The target is the tetratricopeptide protein TPR_2 from Methanomicrobiales, possibly a single domain of it.

Target sequence: MFWREIELNPEEPAIWDNLGDCYEMIGESEKAIEAYFRSIELGLEDPEVYMRLADLLISQGDYEESLELFDLIITMTPDDAEVWKVRADILYELSRYSEALESVNTG

Starting antibody Fv, with heavy (H:) and light (L:) chains each numbered sequentially: VH: QVQLVQSGAEVKKPGASVKVSCKASGYNFNAYVIHWVRQAPGQRLEWMGWIDNIENNPKYSQKFQGRVTITRDTSASTAYMELSSLRSEDTAVYYCAGSYFFKRLKTRLAYWGQGTLVTVSS VL: DIQMTQSPSTLSASVGDRVTITCRASQSIDDNLAWYQQKPGKAPKLLIYDATTLQSGVPSRFSGSGSGTEFTLTISSLQPDDFATYYCQQNKNDTWTFGQGTKVEIK

Predicted complex (target, then binder):
């Protein structure tokens, strides 16, 4: 069982990240989201994991929560134009058009 | 491991101001919302306000509105709480505490500083 | 403001006892409740959040239950390390409030 590594190393962010990937592969999206947030809770600072979580949230229609992740990601990778562009797309989906324009212009 | 280390104890006279610092280490400071909570001797914990790092926009308890100023210096990974017009009933231990920026994780104060005793006496 | 009332204010118990502390909110807070343990001279320590979820690293003898206006913290078998003051705290709205605390003393 994939939970066995958690029993041995419950405070290790990478193990929860791996569990999130596993849940995503078997279609357990809510459990994947929980595992990814647990990894962040334990100190994960990897923008790529934040991006996977954000993409998963978008796929579930959770645009507000995905925006929170992008707001954090831009503080970590402010020079990444693609991040600003995706953030603008999320804002557009939320009908926050002036903020979306600002995000495109900043990227 | 997130660590919050606060400035040392202060003794103040009525009418003065005090500024307490809270330095964060261990994790990305941007991922925290920093709260200030005080505890007078023998009394309950009392929430004073918070500040986030994304908008850098403080929110205050109505009780302290007008007397408290909460600020943040991201480059120093430090939050500050300043309380003005001190009275003897402001004698308390002042804590900083961290919750996560993310809405689903903001429901709790997971990390606490060691506390700063502020004594207000003539 | 939402008022939080704990009972009892003080509780005397022996090692091994089952301890129950209650917390009542003046209006419904759904599951937006946390429990903290505080020892003299120390900062509070988070035990339970979202009414029932155990914080990482907290012993399984601690459990939380309830929703709406009535909440319970239970210590299934009291240990020497558990003599402390316990606080509930609501976080439903922008104005957070704590209960007055319950001191658990050695009998």
């Amino acid at each position: 069982m994939f939970w066995r590594e958690i029993e041995l190393n419950p405070e290790e962010p990478a193990i929860w990240d791996n569990l999130g990937d596993c849940y995503e592969m078997i279609g357990e999206s809510e459990k994947a989201i929980e595992a990814y947030f647990r990894s962040i809770e334990l100190g994960l600072e990897d923008p790529e994991v934040y991006m996977r979580l954000a993409d998963l949230l978008i796929s579930q229609g959770d645009y507000e929560e995905s925006l929170e992740l992008f707001d954090l990601i831009i503080t970590m990778t402010p020079d990444d134009a693609e991040v600003w562009k995706v953030r603008a797309d999320i804002l557009y989906e939320l009908s926050r058009y002036s903020e979306a324009l600002e995000s495109v212009n900043t990227g | 491991q997130v660590q919050l280390v606060q400035s040392g104890a202060e003794v103040k006279k009525p009418g003065a101001s005090v500024k307490v610092s809270c330095k964060a280490s261990g994790y990305n400071f941007n991922a925290y919302v920093i709260h200030w909570v005080r505890q007078a001797p023998g009394q309950r914990l009392e929430w004073m306000g918070w500040i986030d790092n994304i908008e850098n926009n403080p929110k205050y308890s109505q009780k302290f509105q007008g007397r408290v100023t909460i600020t943040r210096d991201t480059s120093a990974s430090t939050a500050y709480m300043e309380l003005s017009s001190l009275r003897s009933e402001d004698t308390a231990v002042y804590y900083c505490a961290g919750s996560y920026f993310f809405k689903r994780l903001k429901t709790r104060l997971a990390y606490w500083g060691q506390g700063t005793l502020v004594t207000v006496s003539s | 403001d939402i008022q939080m009332t704990q009972s009892p204010s003080t509780l005397s118990a022996s090692v091994g006892d089952r301890v129950t502390i209650t917390c009542r909110a003046s209006q419904s807070i759904d599951d937006n409740l946390a429990w903290y343990q505080q020892k003299p001279g120390k900062a509070p320590k988070l035990l339970i959040y979202d009414a029932t979820t155990l914080q990482s690293g907290v012993p399984s003898r601690f459990s939380g239950s309830g929703s709406g206006t009535e909440f319970t913290l239970t210590i299934s078998s009291l240990q020497p390390d558990d003599f402390a003051t316990y606080y509930c705290q609501q976080n439903k709205n922008d104005t957070w409030t704590f209960g007055q605390g319950t001191k658990v003393e050695i009998k």

All structures and changes in binding described here are computed predictions, not measurements.

## Mutant 1: H:Phe102 to Asn

The H:Phe102 to Asn change is predicted to hurt binding. In the starting design, this CDR-H3 ring lies against Phe37, Ile40, Glu68, Leu69 and Leu72, a largely nonpolar patch on the target's helices. The mutant has no reliable bound structure, but a small polar amide is probably a poor cover for that surface. The starting design remains the current lead.

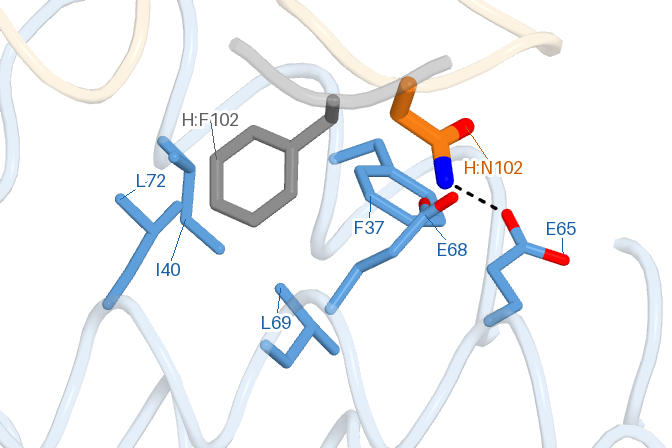
H:Phe102 to Asn near target Phe37, Ile40, Leu69 and Leu72, with the old side chain gray, the new one orange and target residues blue. Here and below, any dashes link polar atoms that lie close in one sampled model; a bond that most other predictions lack is treated as absent in the text.

## Mutant 2: H:Asn53 to Leu, H:Arg104 to His

The variant with H:Asn53 to Leu and H:Arg104 to His is predicted to bind the target worse. H:Asn53, in CDR-H2, has no consistent target contact, while H:Arg104, in CDR-H3, rests on target Phe37 and forms a salt bridge with Glu65. Histidine is shorter and mostly uncharged, so losing that bridge is a plausible cause, though the mutant's placement is uncertain. Neither mutation is kept.

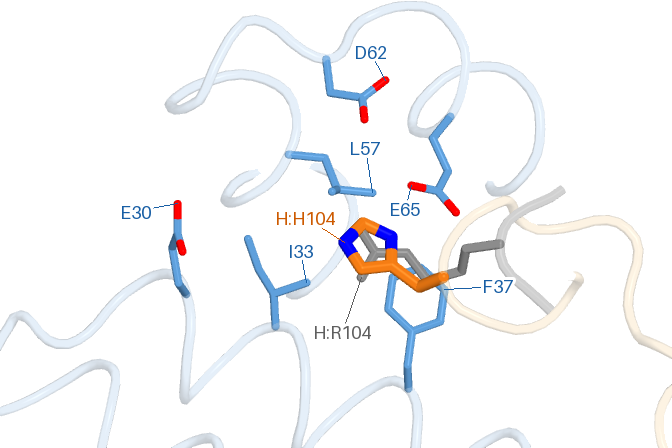
H:Arg104 to His near target Glu30, Phe37 and Glu65.

## Mutant 3: H:Glu55 to Lys, H:Arg104 to His

After H:Glu55 to Lys and H:Arg104 to His, the binder is expected to hold the target more loosely than the current lead does. H:Glu55, in CDR-H2, has no stable partner on the target, and again the mutant cannot be placed reliably. Suspicion falls on the histidine shared with mutant 2, although neither pair isolates it. Both mutations are dropped.

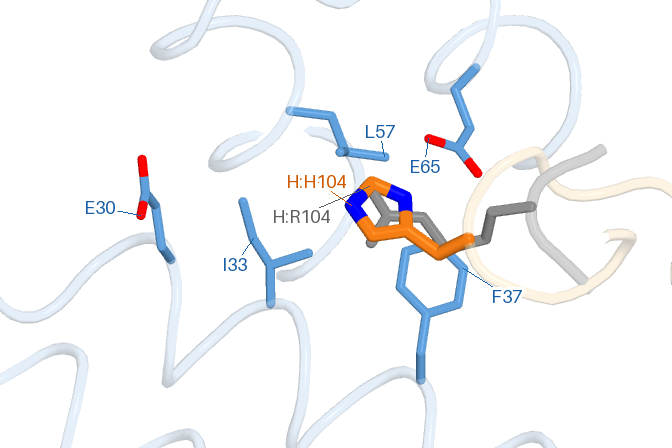
H:Arg104 to His beside target Ile33, Phe37 and Glu65.

## Mutant 4: H:Ala31 to Asn, H:Phe101 to Ile

Changing H:Ala31 to Asn and H:Phe101 to Ile hurts predicted binding. H:Ala31, in CDR-H1, grazes target Leu72, and H:Phe101, in CDR-H3, leans on Glu68. A larger, polar residue may sit badly beside the leucine, but with no dependable model of the complex the two effects cannot be separated. The current lead stands.

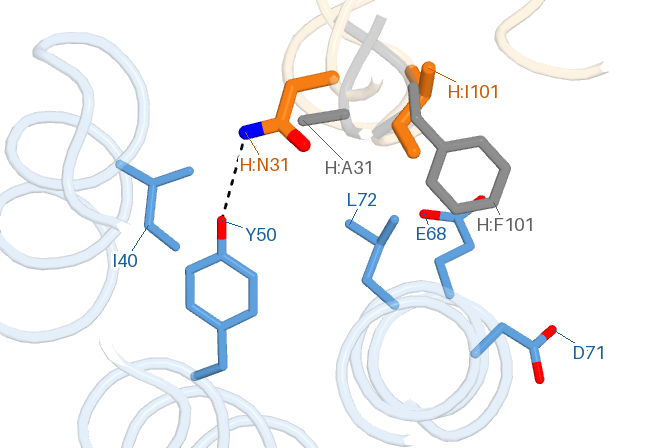
H:Ala31 to Asn and H:Phe101 to Ile near target Glu68 and Leu72.

## Mutant 5: H:Asn56 to Asp

The H:Asn56 to Asp variant is computed to bind worse and is set aside. This CDR-H2 residue makes no lasting target contact and the mutant's position is unresolved, so contacts do not explain the result. Added negative charge may be unwelcome near such an acidic target.

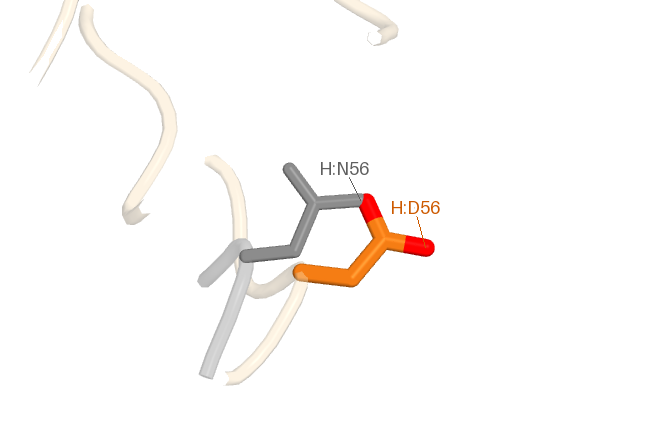
H:Asn56 to Asp, with no target residue close enough to be drawn.

## Mutant 6: H:Asn30 to Leu, H:Glu55 to Lys

With H:Asn30 to Leu and H:Glu55 to Lys, the binder is predicted to grip the target more tightly than the current lead does. In CDR-H1, H:Leu30 replaces a hydrogen bond to target Thr75 with nonpolar contact, while H:Lys55 just reaches Asp71. Elsewhere, H:Phe101 gains contact with Leu72, and H:Tyr100 settles against Ile40, moving its hydrogen bond from the backbone of Glu41 to that of Ile40. H:Asn28 loses its packing against Glu45.

Leucine may suit the threonine's methyl group, and lysine the acidic surroundings, but neither can be credited alone. Both are carried forward in what is now the current lead.

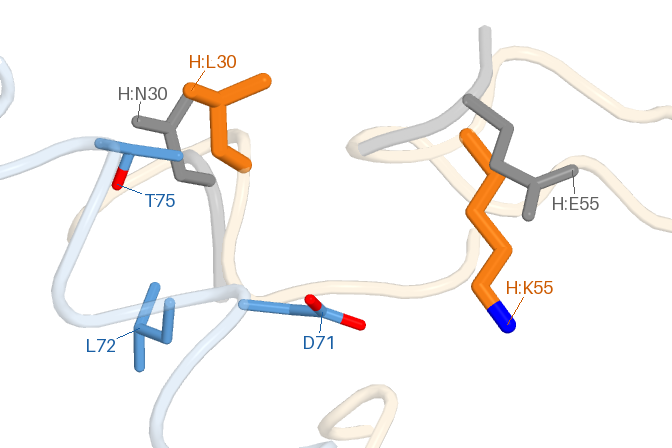
H:Asn30 to Leu and H:Glu55 to Lys near target Asp71, Leu72 and Thr75.

## Mutant 7: H:Phe101 to Ser, H:Phe102 to Leu

The combined change of H:Phe101 to Ser and H:Phe102 to Leu is expected to hurt binding. H:Ser101 only brushes target Leu72, where the ring lay against both Glu68 and Leu72. H:Leu102 keeps its predecessor's partners, Phe37, Glu68, Leu69 and Leu72, but H:Ala31 loses its contact with Leu72. Shrinking both residues probably leaves the nonpolar patch less well covered. Neither mutation is retained.

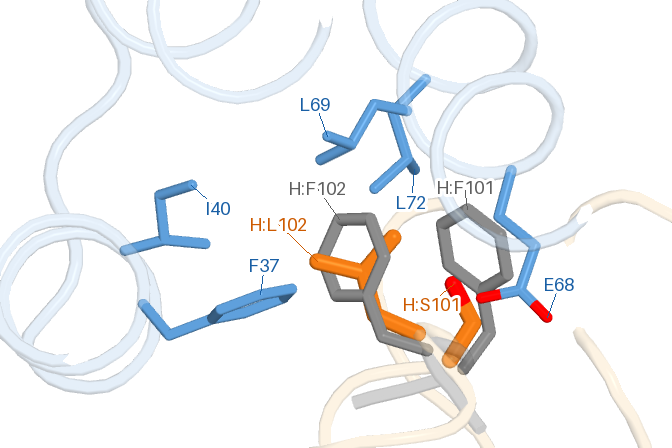
H:Phe101 to Ser and H:Phe102 to Leu near target Phe37, Glu68, Leu69 and Leu72.

## Mutant 8: H:Arg104 to His

The H:Arg104 to His variant is predicted to bind much worse. The histidine touches target Ile33, Phe37 and Glu65 and hydrogen-bonds to Glu65, but the salt bridge is gone. H:Lys103 picks up a salt bridge with Asp62 and contacts with Glu65, while H:Phe101 leaves Leu72.

These new contacts do not make up the difference. Since the mutation is now alone, it suggests that this site needs arginine's reach and positive charge. The arginine stays.

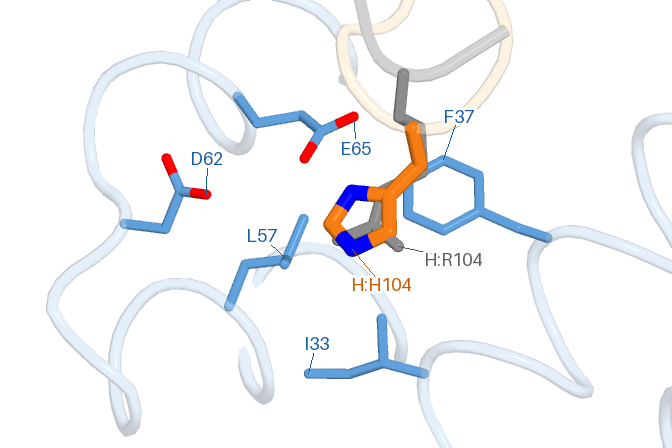
H:Arg104 to His among target Ile33, Phe37, Asp62 and Glu65.

## Mutant 9: H:Tyr100 to Pro, H:Phe102 to Leu

After H:Tyr100 to Pro and H:Phe102 to Leu, the binder's modelled hold is far looser than the current lead's. H:Tyr100, in CDR-H3, lies along target Ile40 and Glu41 and hydrogen-bonds to the Ile40 backbone. Proline cannot supply that bond and may distort the loop, while leucine offers the neighbouring patch less surface than phenylalanine. No trustworthy complex emerges to test either idea, and both mutations are dropped.

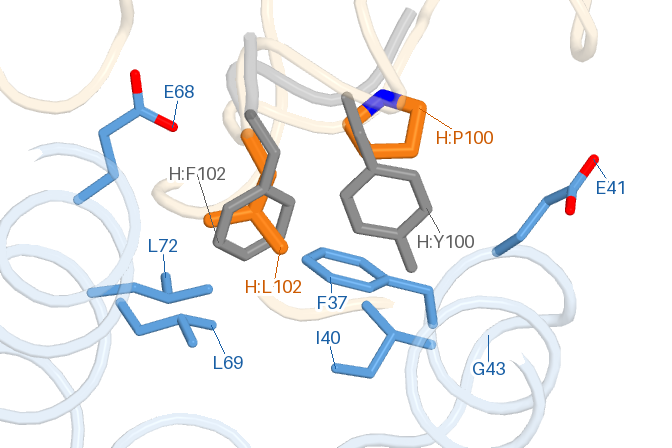
H:Tyr100 to Pro and H:Phe102 to Leu near target Phe37, Ile40, Glu41 and Leu72.

## Mutant 10: H:Ile54 to Leu, H:Phe101 to Ile

Changing H:Ile54 to Leu and H:Phe101 to Ile is predicted to help binding. In CDR-H2, H:Ile54 meets target Asp71 and Leu72, whereas the leucine in this model meets only Asp71. H:Ile101 touches Glu68 and Leu72 more lightly than the ring did. These reduced contacts do not explain the gain.

The isoleucine also appeared in mutant 4, so H:101 seems able to do without a ring, depending on the residues around it. Both mutations enter the current lead.

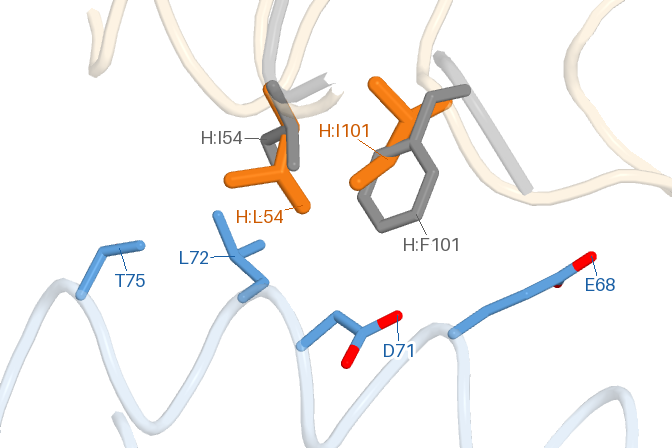
H:Ile54 to Leu and H:Phe101 to Ile near target Glu68, Asp71 and Leu72.

## Mutant 11: H:Asn28 to Arg, H:Arg104 to His

The variant carrying H:Asn28 to Arg and H:Arg104 to His is computed to bind far worse. In CDR-H1, the backbone hydrogen bond from H:Asn28 to target Glu45 gives way to an arginine that bonds to the Leu44 backbone and rests on Glu45. H:His104 repeats its pattern from mutant 8, losing the Glu65 salt bridge as H:Lys103 pairs with Asp62. H:Phe102 also slips off Ile40.

The histidine could account for the whole loss, so little is learned about H:Arg28. Neither is kept.

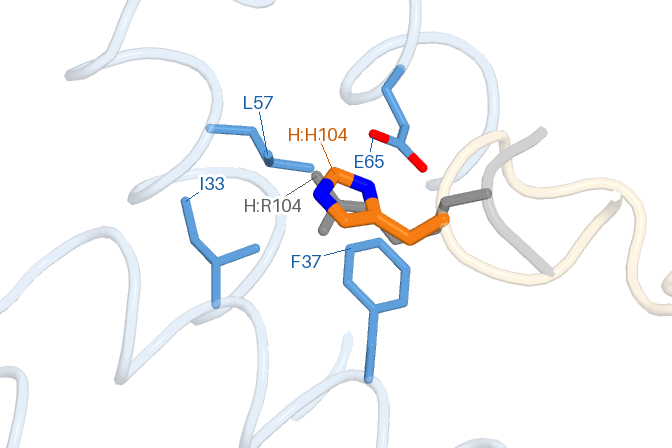
H:Arg104 to His against target Ile33, Phe37 and Glu65.

## Mutant 12: H:Phe102 to His, H:Arg104 to Leu

Following H:Phe102 to His and H:Arg104 to Leu, the binder is expected to hold on far more loosely than the current lead does. A more polar ring replaces the one covering the nonpolar patch, and leucine cannot form the salt bridge to target Glu65. Both changes plausibly mismatch their sites, though the mutant's binding geometry is uncertain. The current lead is unchanged.

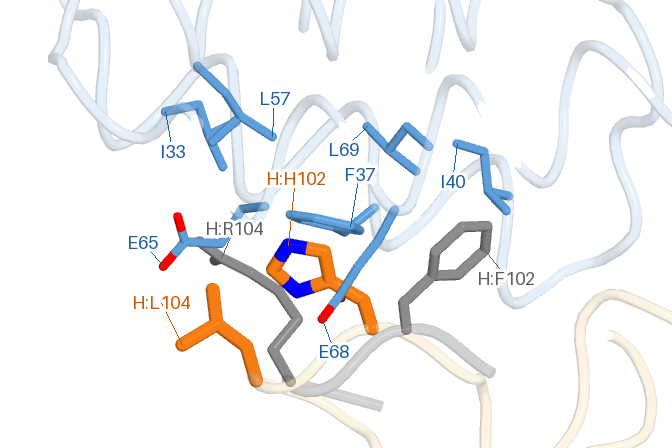
H:Phe102 to His and H:Arg104 to Leu near target Phe37, Ile40, Glu65 and Leu69.

## Mutant 13: H:Tyr32 to Leu

The H:Tyr32 to Leu change helps predicted binding. Neither side chain makes consistent target contact from this CDR-H1 position. The difference appears at H:Tyr27, which now lies against target Leu44 and hydrogen-bonds to both the Leu44 backbone and Tyr50. The smaller residue probably acts indirectly, letting CDR-H1 settle against the target's loop. This mutant becomes the current lead.

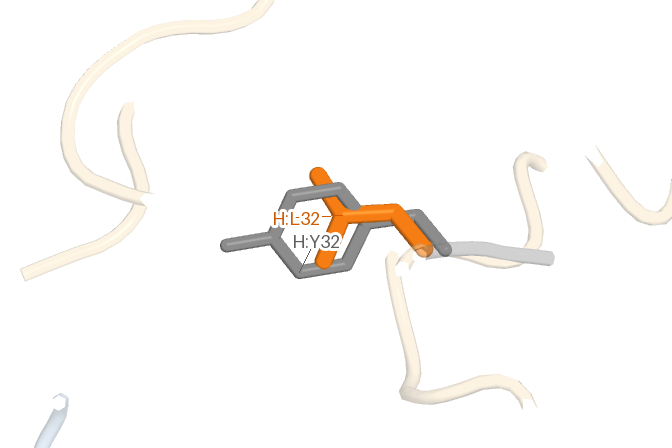
H:Tyr32 to Leu, with no target residue near enough to appear.

## Mutant 14: H:Ala31 to Leu

The H:Ala31 to Leu variant is predicted to bind worse. Leucine keeps the alanine's contact with target Leu72 and adds Glu45, and H:Asn28 also gains contacts with Glu45. However, H:Tyr27 loses its hold on Leu44 and Glu45, hydrogen-bonding to the Ile40 backbone instead of that of Leu44. Extra bulk appears to displace the tyrosine, a reading consistent with the asparagine in mutant 4. Alanine is retained.

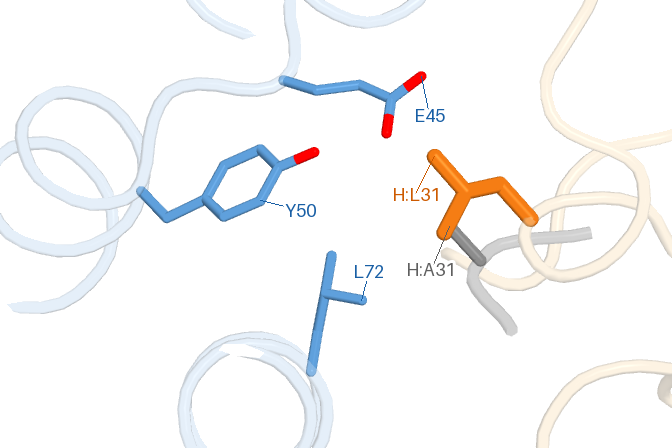
H:Ala31 to Leu near target Glu45, Tyr50 and Leu72.

## Mutant 15: H:Tyr27 to Asp, H:Leu105 to Phe

After H:Tyr27 to Asp and H:Leu105 to Phe, the predicted grip is much looser than the current lead's. The tyrosine lay along target Gly43, Leu44 and Glu45. Aspartate touches only Glu45, bringing like charges together, and lacks the hydrogen bonds to Leu44 and Tyr50. In CDR-H3, H:Phe105 meets Phe37 and Glu41 as the leucine did.

The backbone hydrogen bonds from H:Asn28 to Glu45 and from H:Lys103 to Glu68 also disappear, as does the contact of H:Phe102 with Ile40. Aspartate is the likelier cause, though it is not tested alone. Both mutations are dropped.

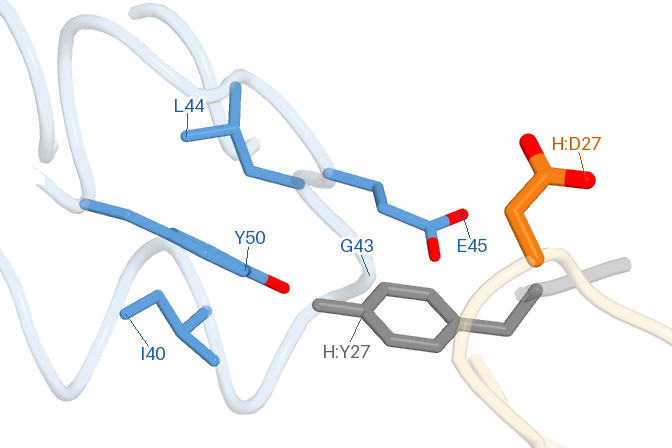
H:Tyr27 to Asp beside target Gly43, Leu44, Glu45 and Tyr50.

## Mutant 16: H:Tyr100 to Pro, H:Arg104 to Tyr

The change of H:Tyr100 to Pro with H:Arg104 to Tyr is computed to hurt binding badly. Proline still touches target Ile40 but loses the tyrosine's packing and hydrogen bond at Glu41. In the current lead, H:Arg104 bridges to both Glu30 and Glu65. Its replacement lies against Ile33, Phe37 and Glu65 and hydrogen-bonds to Asp62, but carries no charge.

H:Lys55 gains a salt bridge to Glu68, and H:Phe102 and H:Lys103 reach Glu65, while H:Tyr27 lets go of Leu44 and Tyr50. The lost anchors seem to outweigh the additions, and neither mutation is kept.

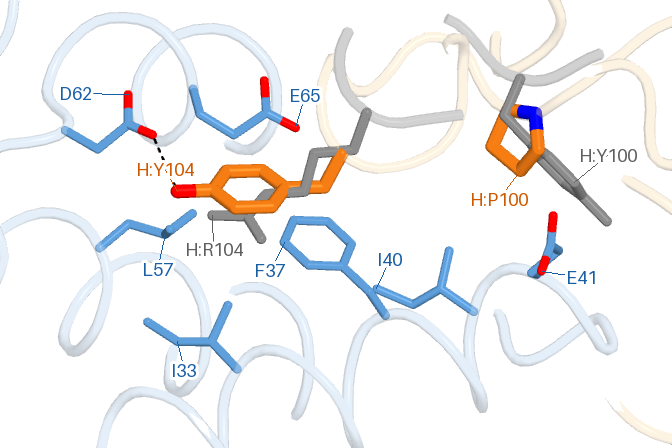
H:Tyr100 to Pro and H:Arg104 to Tyr near target Phe37, Ile40, Glu41, Asp62 and Glu65.

## Mutant 17: H:Arg104 to Asn

The H:Arg104 to Asn variant is expected to bind worse. Asparagine stays against target Phe37 but forfeits the salt bridges to Glu30 and Glu65. Hydrogen bonds from H:Lys103 to Glu68, H:Tyr111 to Glu41 and L:Ser56 to Glu11 also vanish, suggesting that the arginine helps seat the wider interface. The current lead stands.

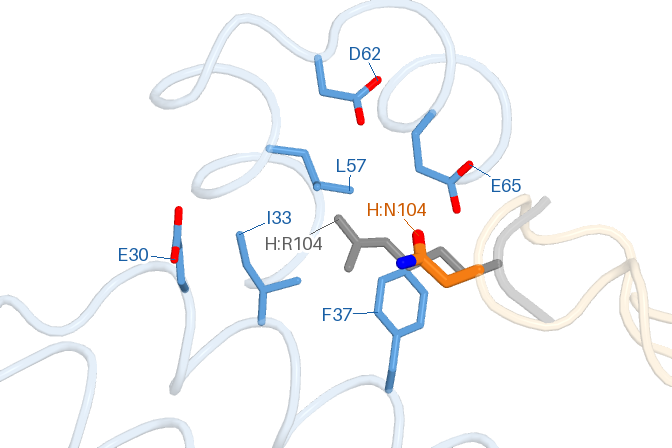
H:Arg104 to Asn near target Glu30, Phe37 and Glu65.

## The final design and what the target favors

The best design overall is mutant 13, which carries H:Asn30 to Leu, H:Tyr32 to Leu, H:Ile54 to Leu, H:Glu55 to Lys and H:Phe101 to Ile. It is predicted to bind far better than the starting design, with a confidently modelled interface.

Final sequence: VH: QVQLVQSGAEVKKPGASVKVSCKASGYNFLALVIHWVRQAPGQRLEWMGWIDNLKNNPKYSQKFQGRVTITRDTSASTAYMELSSLRSEDTAVYYCAGSYIFKRLKTRLAYWGQGTLVTVSS VL: DIQMTQSPSTLSASVGDRVTITCRASQSIDDNLAWYQQKPGKAPKLLIYDATTLQSGVPSRFSGSGSGTEFTLTISSLQPDDFATYYCQQNKNDTWTFGQGTKVEIK

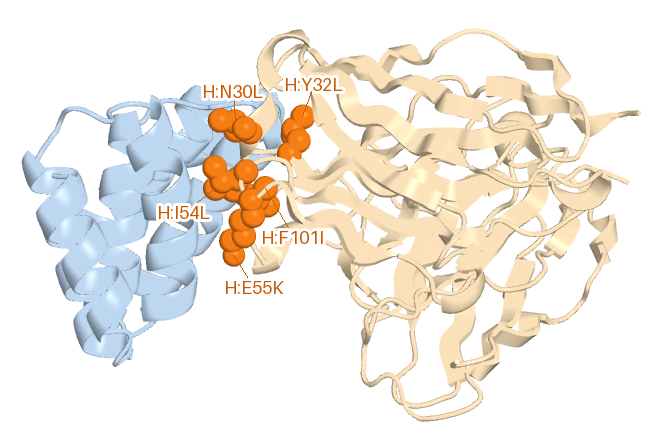
The whole final complex, with the target pale blue, the binder pale orange and the side chains that differ from the start as orange spheres.

The predictions favor a CDR-H3 that covers the target's nonpolar patch and meets the surrounding acids with positive charge. The best-supported choices are phenylalanine at H:102, over Phe37, Ile40, Leu69 and Leu72, and arginine at H:104, reaching Glu30 and Glu65. Every mutant replacing either fares worse. H:Tyr100, H:Leu105, H:Arg108 and H:Tyr111 gather around Glu41, and L:Ser56 bonds to Glu11 and Arg38, though none is tested alone.

In CDR-H1, the models favor tyrosine at H:27 against the Gly43 to Glu45 loop and Tyr50, apparently helped by a small H:Ala31 and by leucine at H:32. Near Asp71, Leu72 and Thr75, they favor leucines at H:30 and H:54, together with lysine at H:55 and isoleucine at H:101, all supported only as pairs.

The predictions argue against polar or smaller residues at H:102, uncharged ones at H:104, bulk at H:31 and new acidic side chains facing this acidic target, and less firmly against proline at H:100. Extra contacts do not appear to compensate when the salt bridges of H:Arg104 or the hydrogen bonds of H:Tyr27 are lost.